Biochemist: The target is a prophage protein from Gammaproteobacteria, with this sequence: MISTLKFNELEKRVVALELALTSMQRKGSVPEGMALLTTLATEMGLSTCKAEELARNCGVMIVRHGNGHAVHEAKFREAALIIIKGAKRKYGSKYWYHPLIGKFTMSVRPQL

The binder is a nanobody that starts as: EVQLVESGGGLVQAGGSLRLSCVASGITIRTAFLAWYRQPPGNERDWVATINSSGIAYADSVKGRFTVSRDNAKNTLYLQMNSLEPEDTATYYCWDLTNNIWGQGTLVTVSS

In silico complex, binder last:
């Protein structure tokens, strides 16, 4: 039998967990300082696959989040700008190349 | 003007170790966005590792065997290579991604 005091302690813990879950849902379930990889990939004009490769090869914090990933937003943006600035393409080609992430496309070149 | 000078390459038996150095001038190693690359004979350059403010990332082929470190006082980036294999034979380059500056490279030969 759980005592009244022990029951009250468990109830407090349940309420705290519910509040934490609600906060995560309000923020799109993404921890502070993190952003969905898909959101950042779209913003930079990269495929999700290439954005993930960029994050991993640049040592940017990446964690699983649902069926996808979240990344440290500020560090990802810093790395992506350096990579995009250093990328090269042949005149008239839709393909860009950077040694760190290889051949890729950009649907929109970010303002740098 | 940014300059990168690699050293420490040489001939080593399989299973051996080497430490490569990359001495920088014109930039500060502590905050630099740097990478180690290697070019096997007759092949394209392969990414080995990246170091920046986010941390260090390694290619899968070298994880657990190679370690990147820096000495801020000497403005030098290191690549410690352990458990060397013949497939690690290559010219190793230090690369400053921000300024797009490569070193001259240092040859590592791993014999059977």
């Amino acid at each position: 039998m759980i005592s009244t005091l022990k029951f009250n302690e468990l109830e407090k813990r349940v309420v705290a967990l519910e509040l934490a879950l609600t906060s995560m849902q309000r923020k799109g379930s993404v921890p502070e300082g993190m952003a969905l990889l898909t959101t950042l990939a779209t913003e930079m004009g990269l495929s999700t696959c290439k954005a993930e490769e960029l994050a991993r090869n640049c040592g940017v914090m990446i964690v699983r989040h649902g069926n996808g990933h979240a990344v440290h937003e500020a560090k990802f943006r810093e790395a992506a700008l350096i990579i995009i600035k250093g990328a090269k393409r042949k005149y008239g080609s839709k393909y860009w190349y950077h040694p760190l992430i290889g051949k890729f496309t950009m649907s929109v070149r970010p303002q740098l | 003007e940014v300059q990168l000078v690699e050293s420490g390459g040489g001939l080593v038996q399989a299973g051996g170790s080497l430490r490569l150095s990359c001495v920088a001038s014109g930039i500060t190693i502590r905050t630099a966005f740097l990478a180690w690359y290697r070019q096997p004979p007759g092949n394209e350059r392969d990414w080995v590792a990246t170091i920046n403010s986010s941390g260090i990332a390694y290619a899968d082929s070298v994880k657990g065997r190679f370690t990147v470190s820096r000495d801020n006082a000497k403005n030098t980036l290191y690549l410690q290579m352990n458990s060397l294999e013949p497939e690690d034979t290559a010219t190793y380059y230090c690369w400053d991604l921000t300024n797009n500056i490569w070193g001259q490279g240092t040859l590592v030969t791993v014999s059977s």

Where does it sit?

Structural biologist: Across helical target residues, including N57, C58, K75, A79 and I82, and the strand and loop carrying H98, P99 and L100. The binder's CDR2 loop meets target N57, C58 and K75, while its F33, Y37, W47 and W95 supply aromatic packing. All structures here, and all verdicts on whether binding improves, weakens or holds, are computed rather than measured.

Biochemist: What does the first trial, G55N/L97V/T98I, do?

Structural biologist: The original residues make only glancing contact: G55 with target G59, L97 with target I82, I83, H98 and L100, and T98 with target I82. The variant ranks far lower than the parent sequence, meaning the best design so far. No reliable pose emerges, and no single mutation can be blamed.

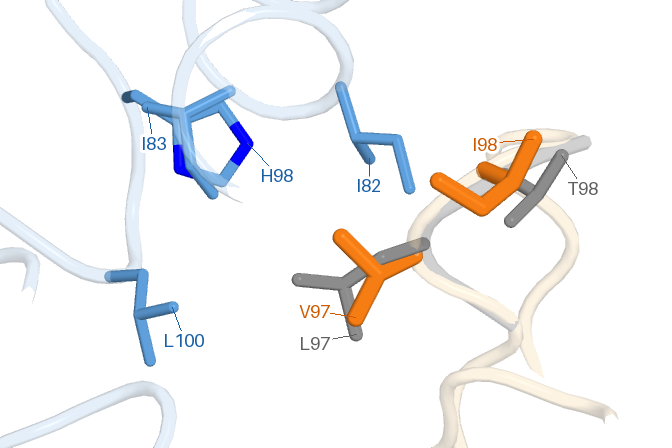
L97V/T98I overlaid on the parent pose near target I82, I83, H98 and L100, with old side chains gray, new ones orange and target residues blue. These views use one predicted model apiece and draw its polar contacts as dashes; only those that persist from model to model count as bonds in the text.

Biochemist: What about N100L, in CDR3?

Structural biologist: Binder N100 grazes target K88. The predicted effect is strongly negative, and the binder's placement becomes uncertain. Leucine may suit the surroundings of a charged lysine less well than a polar amide does.

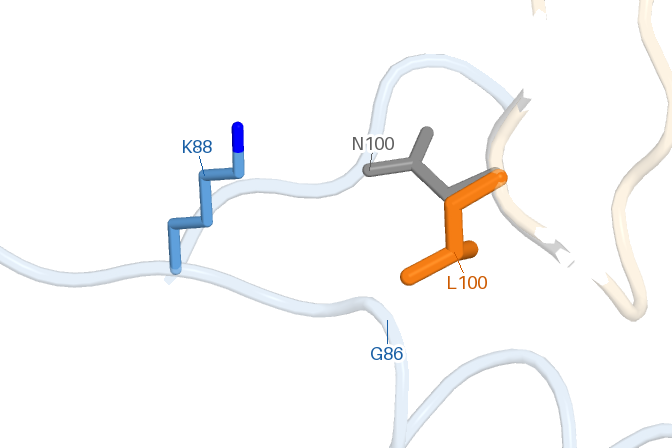
N100L overlaid on the parent pose near target G86 and K88.

Biochemist: And A57L, in CDR2?

Structural biologist: Binder A57 rests against target N57. Leucine is predicted to be very damaging. There is no dependable pose to inspect, but a branched side chain may crowd a spot where a methyl group fits.

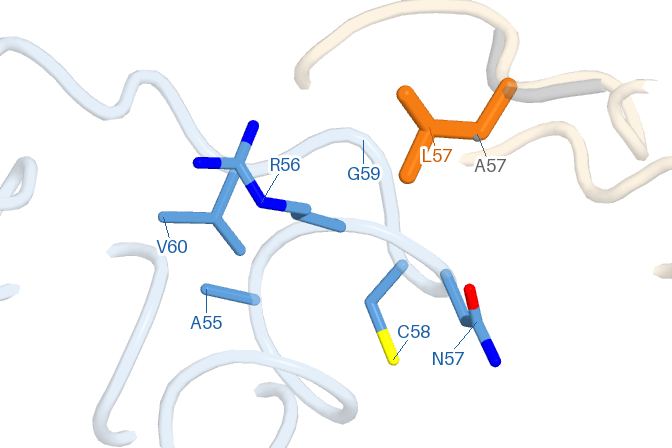
A57L overlaid on the parent pose near target A55 through V60.

Biochemist: How does N100Y fare?

Structural biologist: This again replaces the asparagine brushing target K88. It ranks lower, though less drastically than leucine, and its pose is unresolved. Tyrosine's hydroxyl may soften the loss of polarity, but both trials suggest a preference for something small and polar.

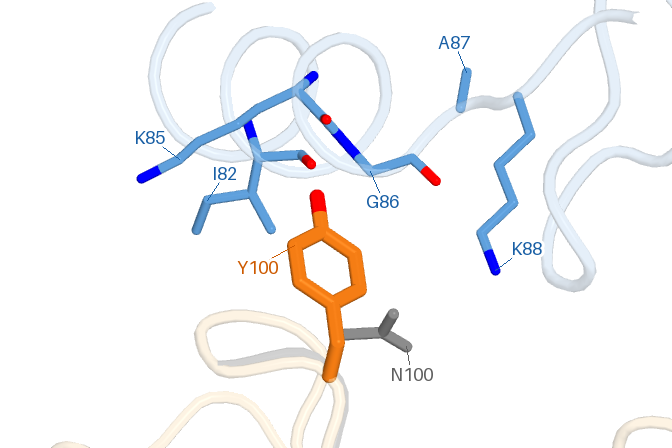
N100Y overlaid on the parent pose near target I82 and K85 through K88.

Biochemist: What happens with T50A/L97Y/N100Y?

Structural biologist: Binder T50 hydrogen-bonds to the backbone of target N57, L97 skims the patch around target I82, and N100 lies by target K88. The combination underperforms badly in silico, with no trustworthy pose. Alanine lacks threonine's bonding hydroxyl, and N100Y is already unfavorable alone, so several causes are plausible.

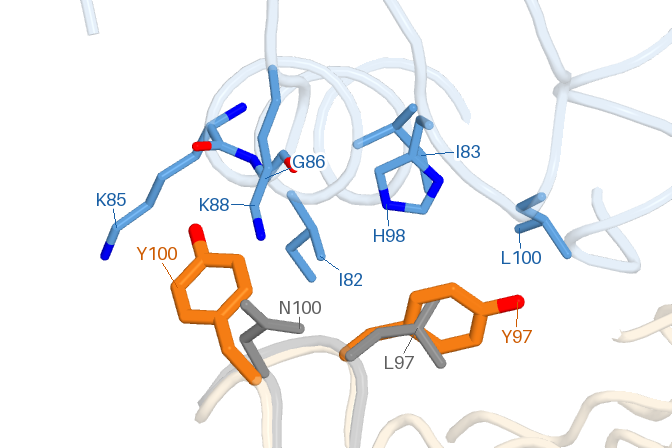
L97Y/N100Y overlaid on the parent pose near target I82, I83, K88, H98 and L100.

Biochemist: And N52W/S53D/G55N, all in CDR2?

Structural biologist: Binder N52 hydrogen-bonds to the backbone of target C58, S53 hydrogen-bonds to target K75, and G55 just reaches target G59. The predicted effect is positive, and this becomes the parent sequence.

W52 now lies against target K75, E78 and A79, D53 forms a salt bridge with that lysine, and N55 packs against target G59. Binder S54 loses its packing against K75. The broad indole covering the helix may well help, but this trial cannot divide the credit.

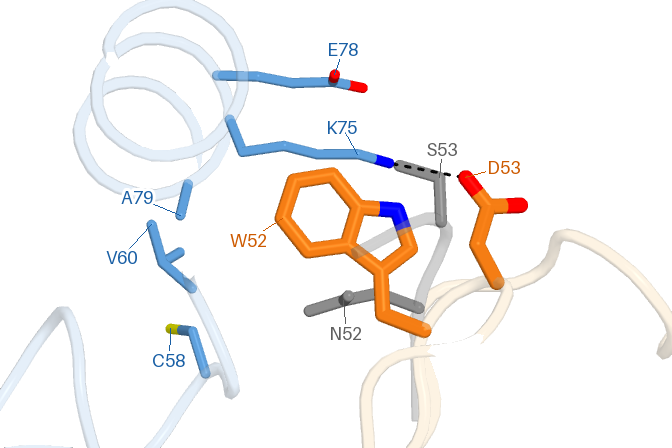
N52W/S53D with target C58, V60, K75, E78 and A79.

Biochemist: What comes of T50K/D53L/L97I?

Structural biologist: Binder T50 bonds to the target's N57 backbone and leans on its C58, D53 pairs with target K75, and L97 lightly touches target I82 and L100. The variant ranks far lower and cannot be placed reliably. Removing the hydroxyl or introducing a long, charged lysine could be responsible, though the other mutations may contribute.

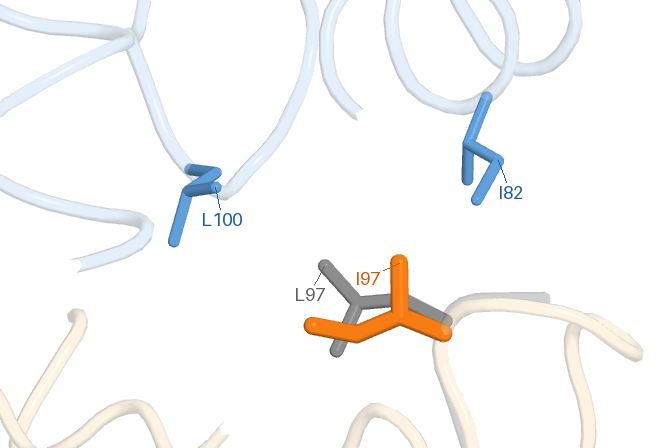
L97I overlaid on the parent pose near target I82 and L100.

Biochemist: What about T50W alone?

Structural biologist: It replaces the same threonine against target N57 and C58. The predicted effect is strongly negative, with no convincing pose. Tryptophan probably cannot reproduce the hydroxyl's hydrogen bond, and may be too bulky so near the target backbone.

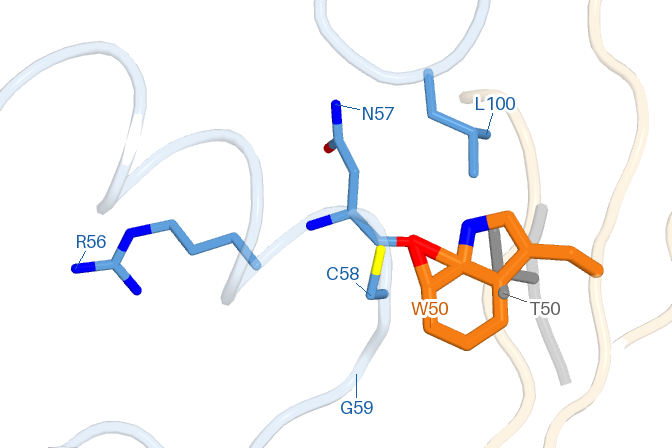
T50W with target R56 through G59 and L100.

Biochemist: How does D53N do?

Structural biologist: Binder D53 holds the salt bridge to target K75. The mutation is predicted to be advantageous and is carried forward. N53 only grazes target E78, but binder N55 now packs against target K75 and hydrogen-bonds to it. Removing a negative charge near E78 may ease repulsion while the lysine finds another partner, so a modelled salt bridge is not always worth keeping.

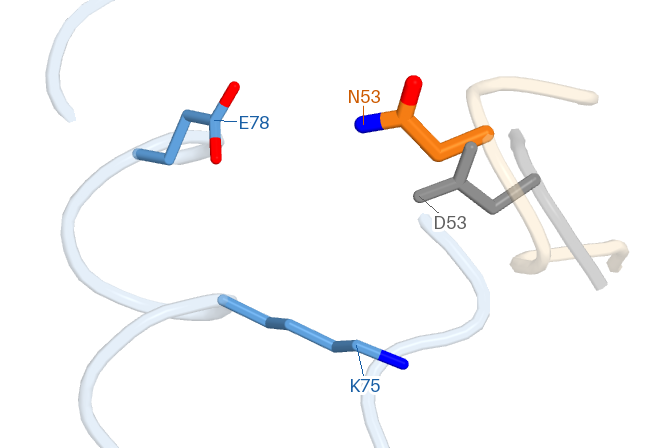
D53N with target K75 and E78.

Biochemist: And T98I by itself?

Structural biologist: Binder T98, in CDR3, has only marginal contact with target I82. The variant outperforms the parent sequence in silico and replaces it. I98 packs against I82, probably because exchanging a hydroxyl for more hydrocarbon gives that nonpolar side chain a better partner.

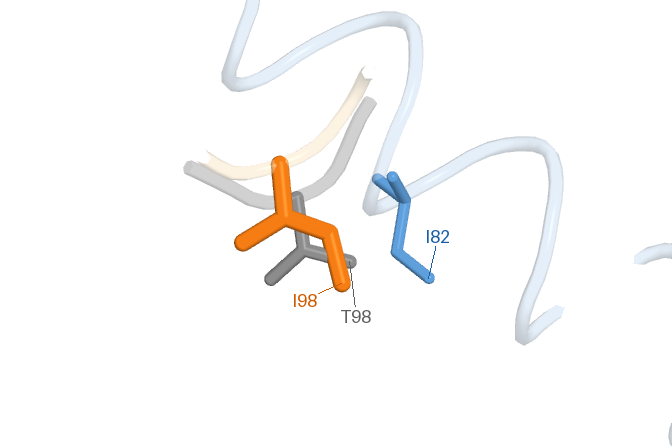
T98I with target I82.

Biochemist: What does I56Q do?

Structural biologist: Binder I56, in CDR2, scarcely meets target G59. Glutamine is predicted to be very damaging and leaves the pose uncertain. So faint a contact does not explain the result.

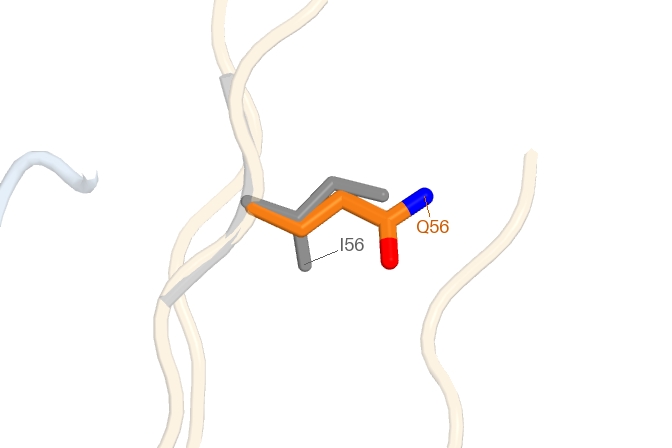
I56Q overlaid on the parent pose, with no target residue close enough to draw.

Biochemist: And I56P?

Structural biologist: Starting from the same slight contact with target G59, this ranks far lower too. P56 makes no consistent target contact, binder W52 loses a hydrogen bond it has in the parent sequence to the target's C58 backbone, and N55 loses its bond and packing with target K75. Both trials suggest that isoleucine supports the loop shape that positions its neighbors.

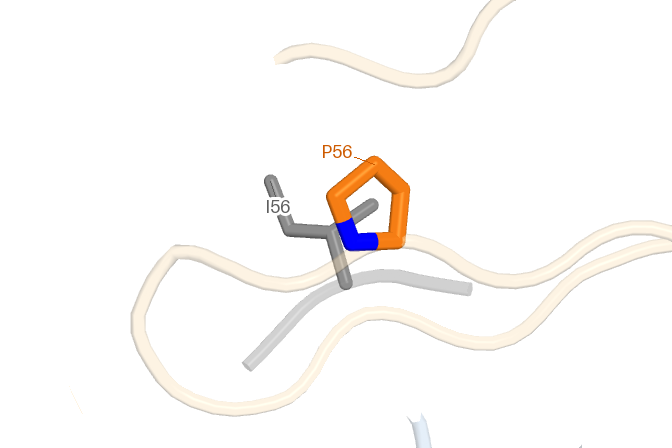
I56P, with no target residue close enough to draw.

Biochemist: What is the prediction for N55D?

Structural biologist: Binder N55 sits against target G59 and K75, hydrogen-bonding to the lysine. Aspartate underperforms severely in silico, without a settled pose. Although it could attract K75, burying a charge beside the target backbone may cost more than that attraction returns.

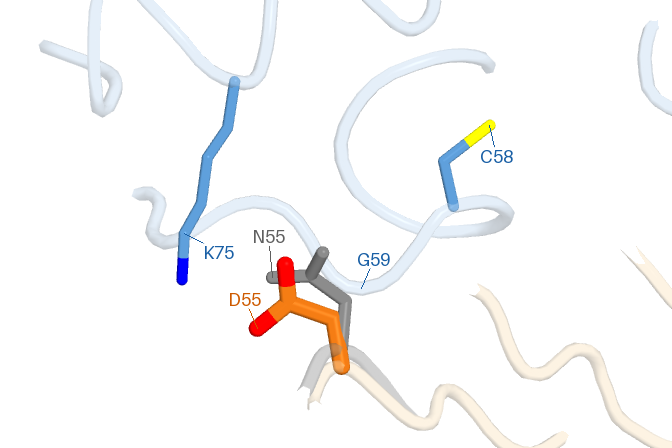
N55D overlaid on the parent pose near target C58, G59 and K75.

Biochemist: How about W52L?

Structural biologist: Binder W52 bonds to the target's C58 backbone and covers its K75, E78 and A79. The predicted effect is strongly negative, and no firm pose results. Leucine has neither the indole NH nor the broad, flat face, and either could matter.

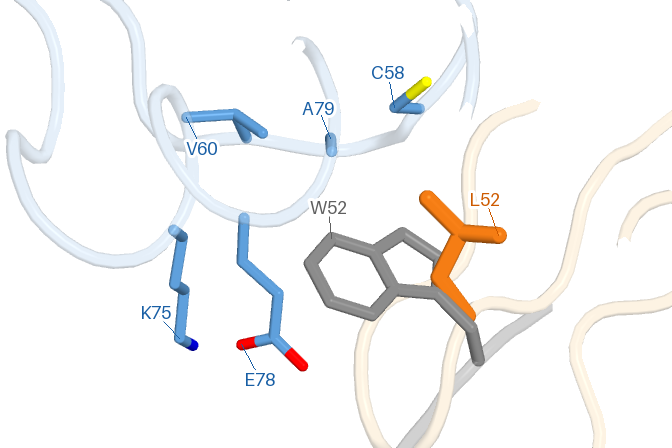
W52L overlaid on the parent pose near target C58, V60, K75, E78 and A79.

Biochemist: And S54W?

Structural biologist: Binder S54 now only brushes target K75. Tryptophan ranks far lower, with no reliable placement. The contacts offer little explanation, though a large ring might disturb this turn of CDR2.

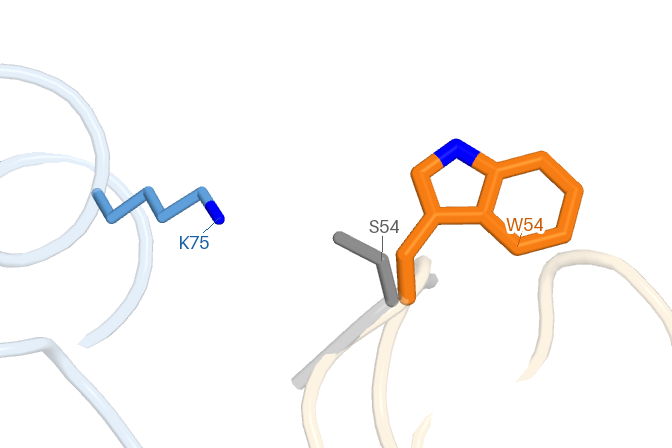
S54W overlaid on the parent pose near target K75.

Biochemist: What happens with T50S/A57D/I98L?

Structural biologist: Binder T50 bonds to the backbone of target N57, A57 packs against that same residue, and I98 rests on target I82. Together the mutations are predicted to be very damaging, and the pose is unresolved. A charge in place of the small alanine is a plausible cause, but none of these mutations is examined alone.

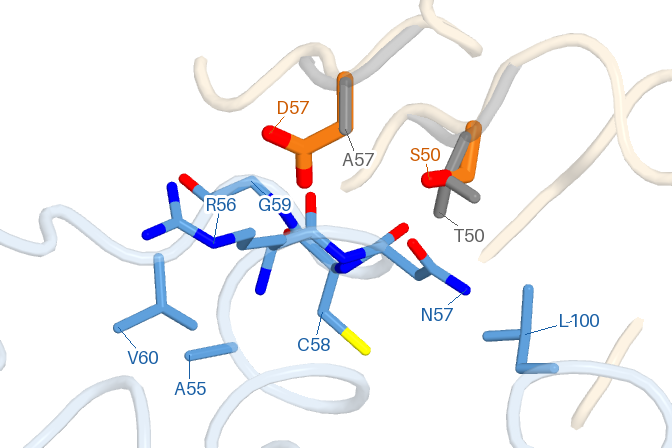
T50S/A57D overlaid on the parent pose near target A55 through V60 and L100.

Biochemist: And L97V by itself?

Structural biologist: In the current parent sequence, binder L97 packs against target H98. Valine ranks higher and is kept. V97 packs against target L100 instead, and binder W95 gains contact with that leucine too. The shorter side chain may let CDR3 settle closer to the target loop.

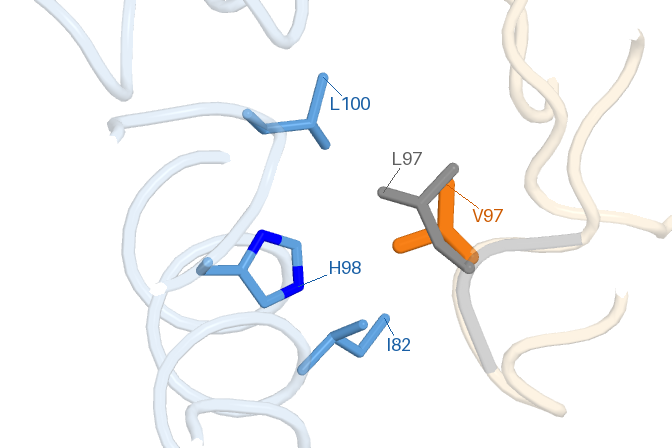
L97V with target I82, H98 and L100.

Biochemist: Which design comes out best overall?

Structural biologist: The one carrying N52W/S53N/G55N/L97V/T98I, which ranks far higher than the start and has a confidently predicted interface. It includes every mutation from the unfavorable first trial, which suggests that their value depends on the residues at binder positions 52 and 53.

Its sequence is: EVQLVESGGGLVQAGGSLRLSCVASGITIRTAFLAWYRQPPGNERDWVATIWNSNIAYADSVKGRFTVSRDNAKNTLYLQMNSLEPEDTATYYCWDVINNIWGQGTLVTVSS

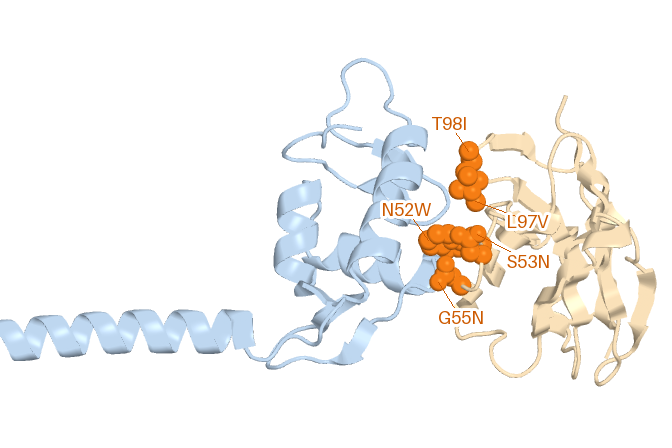
The whole final complex, with the target pale blue, the binder pale orange and side chains that differ from the start as orange spheres.

Biochemist: So what does this target want from a binder?

Structural biologist: The predictions favor aromatic and aliphatic packing, combined with hydrogen bonds to the target backbone. Binder F33 covers target C58 and I82, W47 meets target N57 and L100, and Y37 bonds to the backbone of target P99 and L100. Binder W95 and W102 also pack against that proline. These aromatics are never varied, so their role rests on modelled contacts alone.

In CDR2, the predictions favor threonine at 50 for its backbone bond, tryptophan at 52 across the helix, and neutral asparagines at 53 and 55 near target E78 and K75. They also favor keeping isoleucine at 56 and small residues at 54 and 57. In CDR3, with that CDR2 in place, they favor valine at 97 against target L100, isoleucine at 98 against target I82, and a polar asparagine at 100.

They argue against bulk at binder positions 50, 54 and 57, leucine at 52, aspartate in place of asparagine at 53 or 55, glutamine or proline at 56, and larger, more hydrophobic side chains at 100.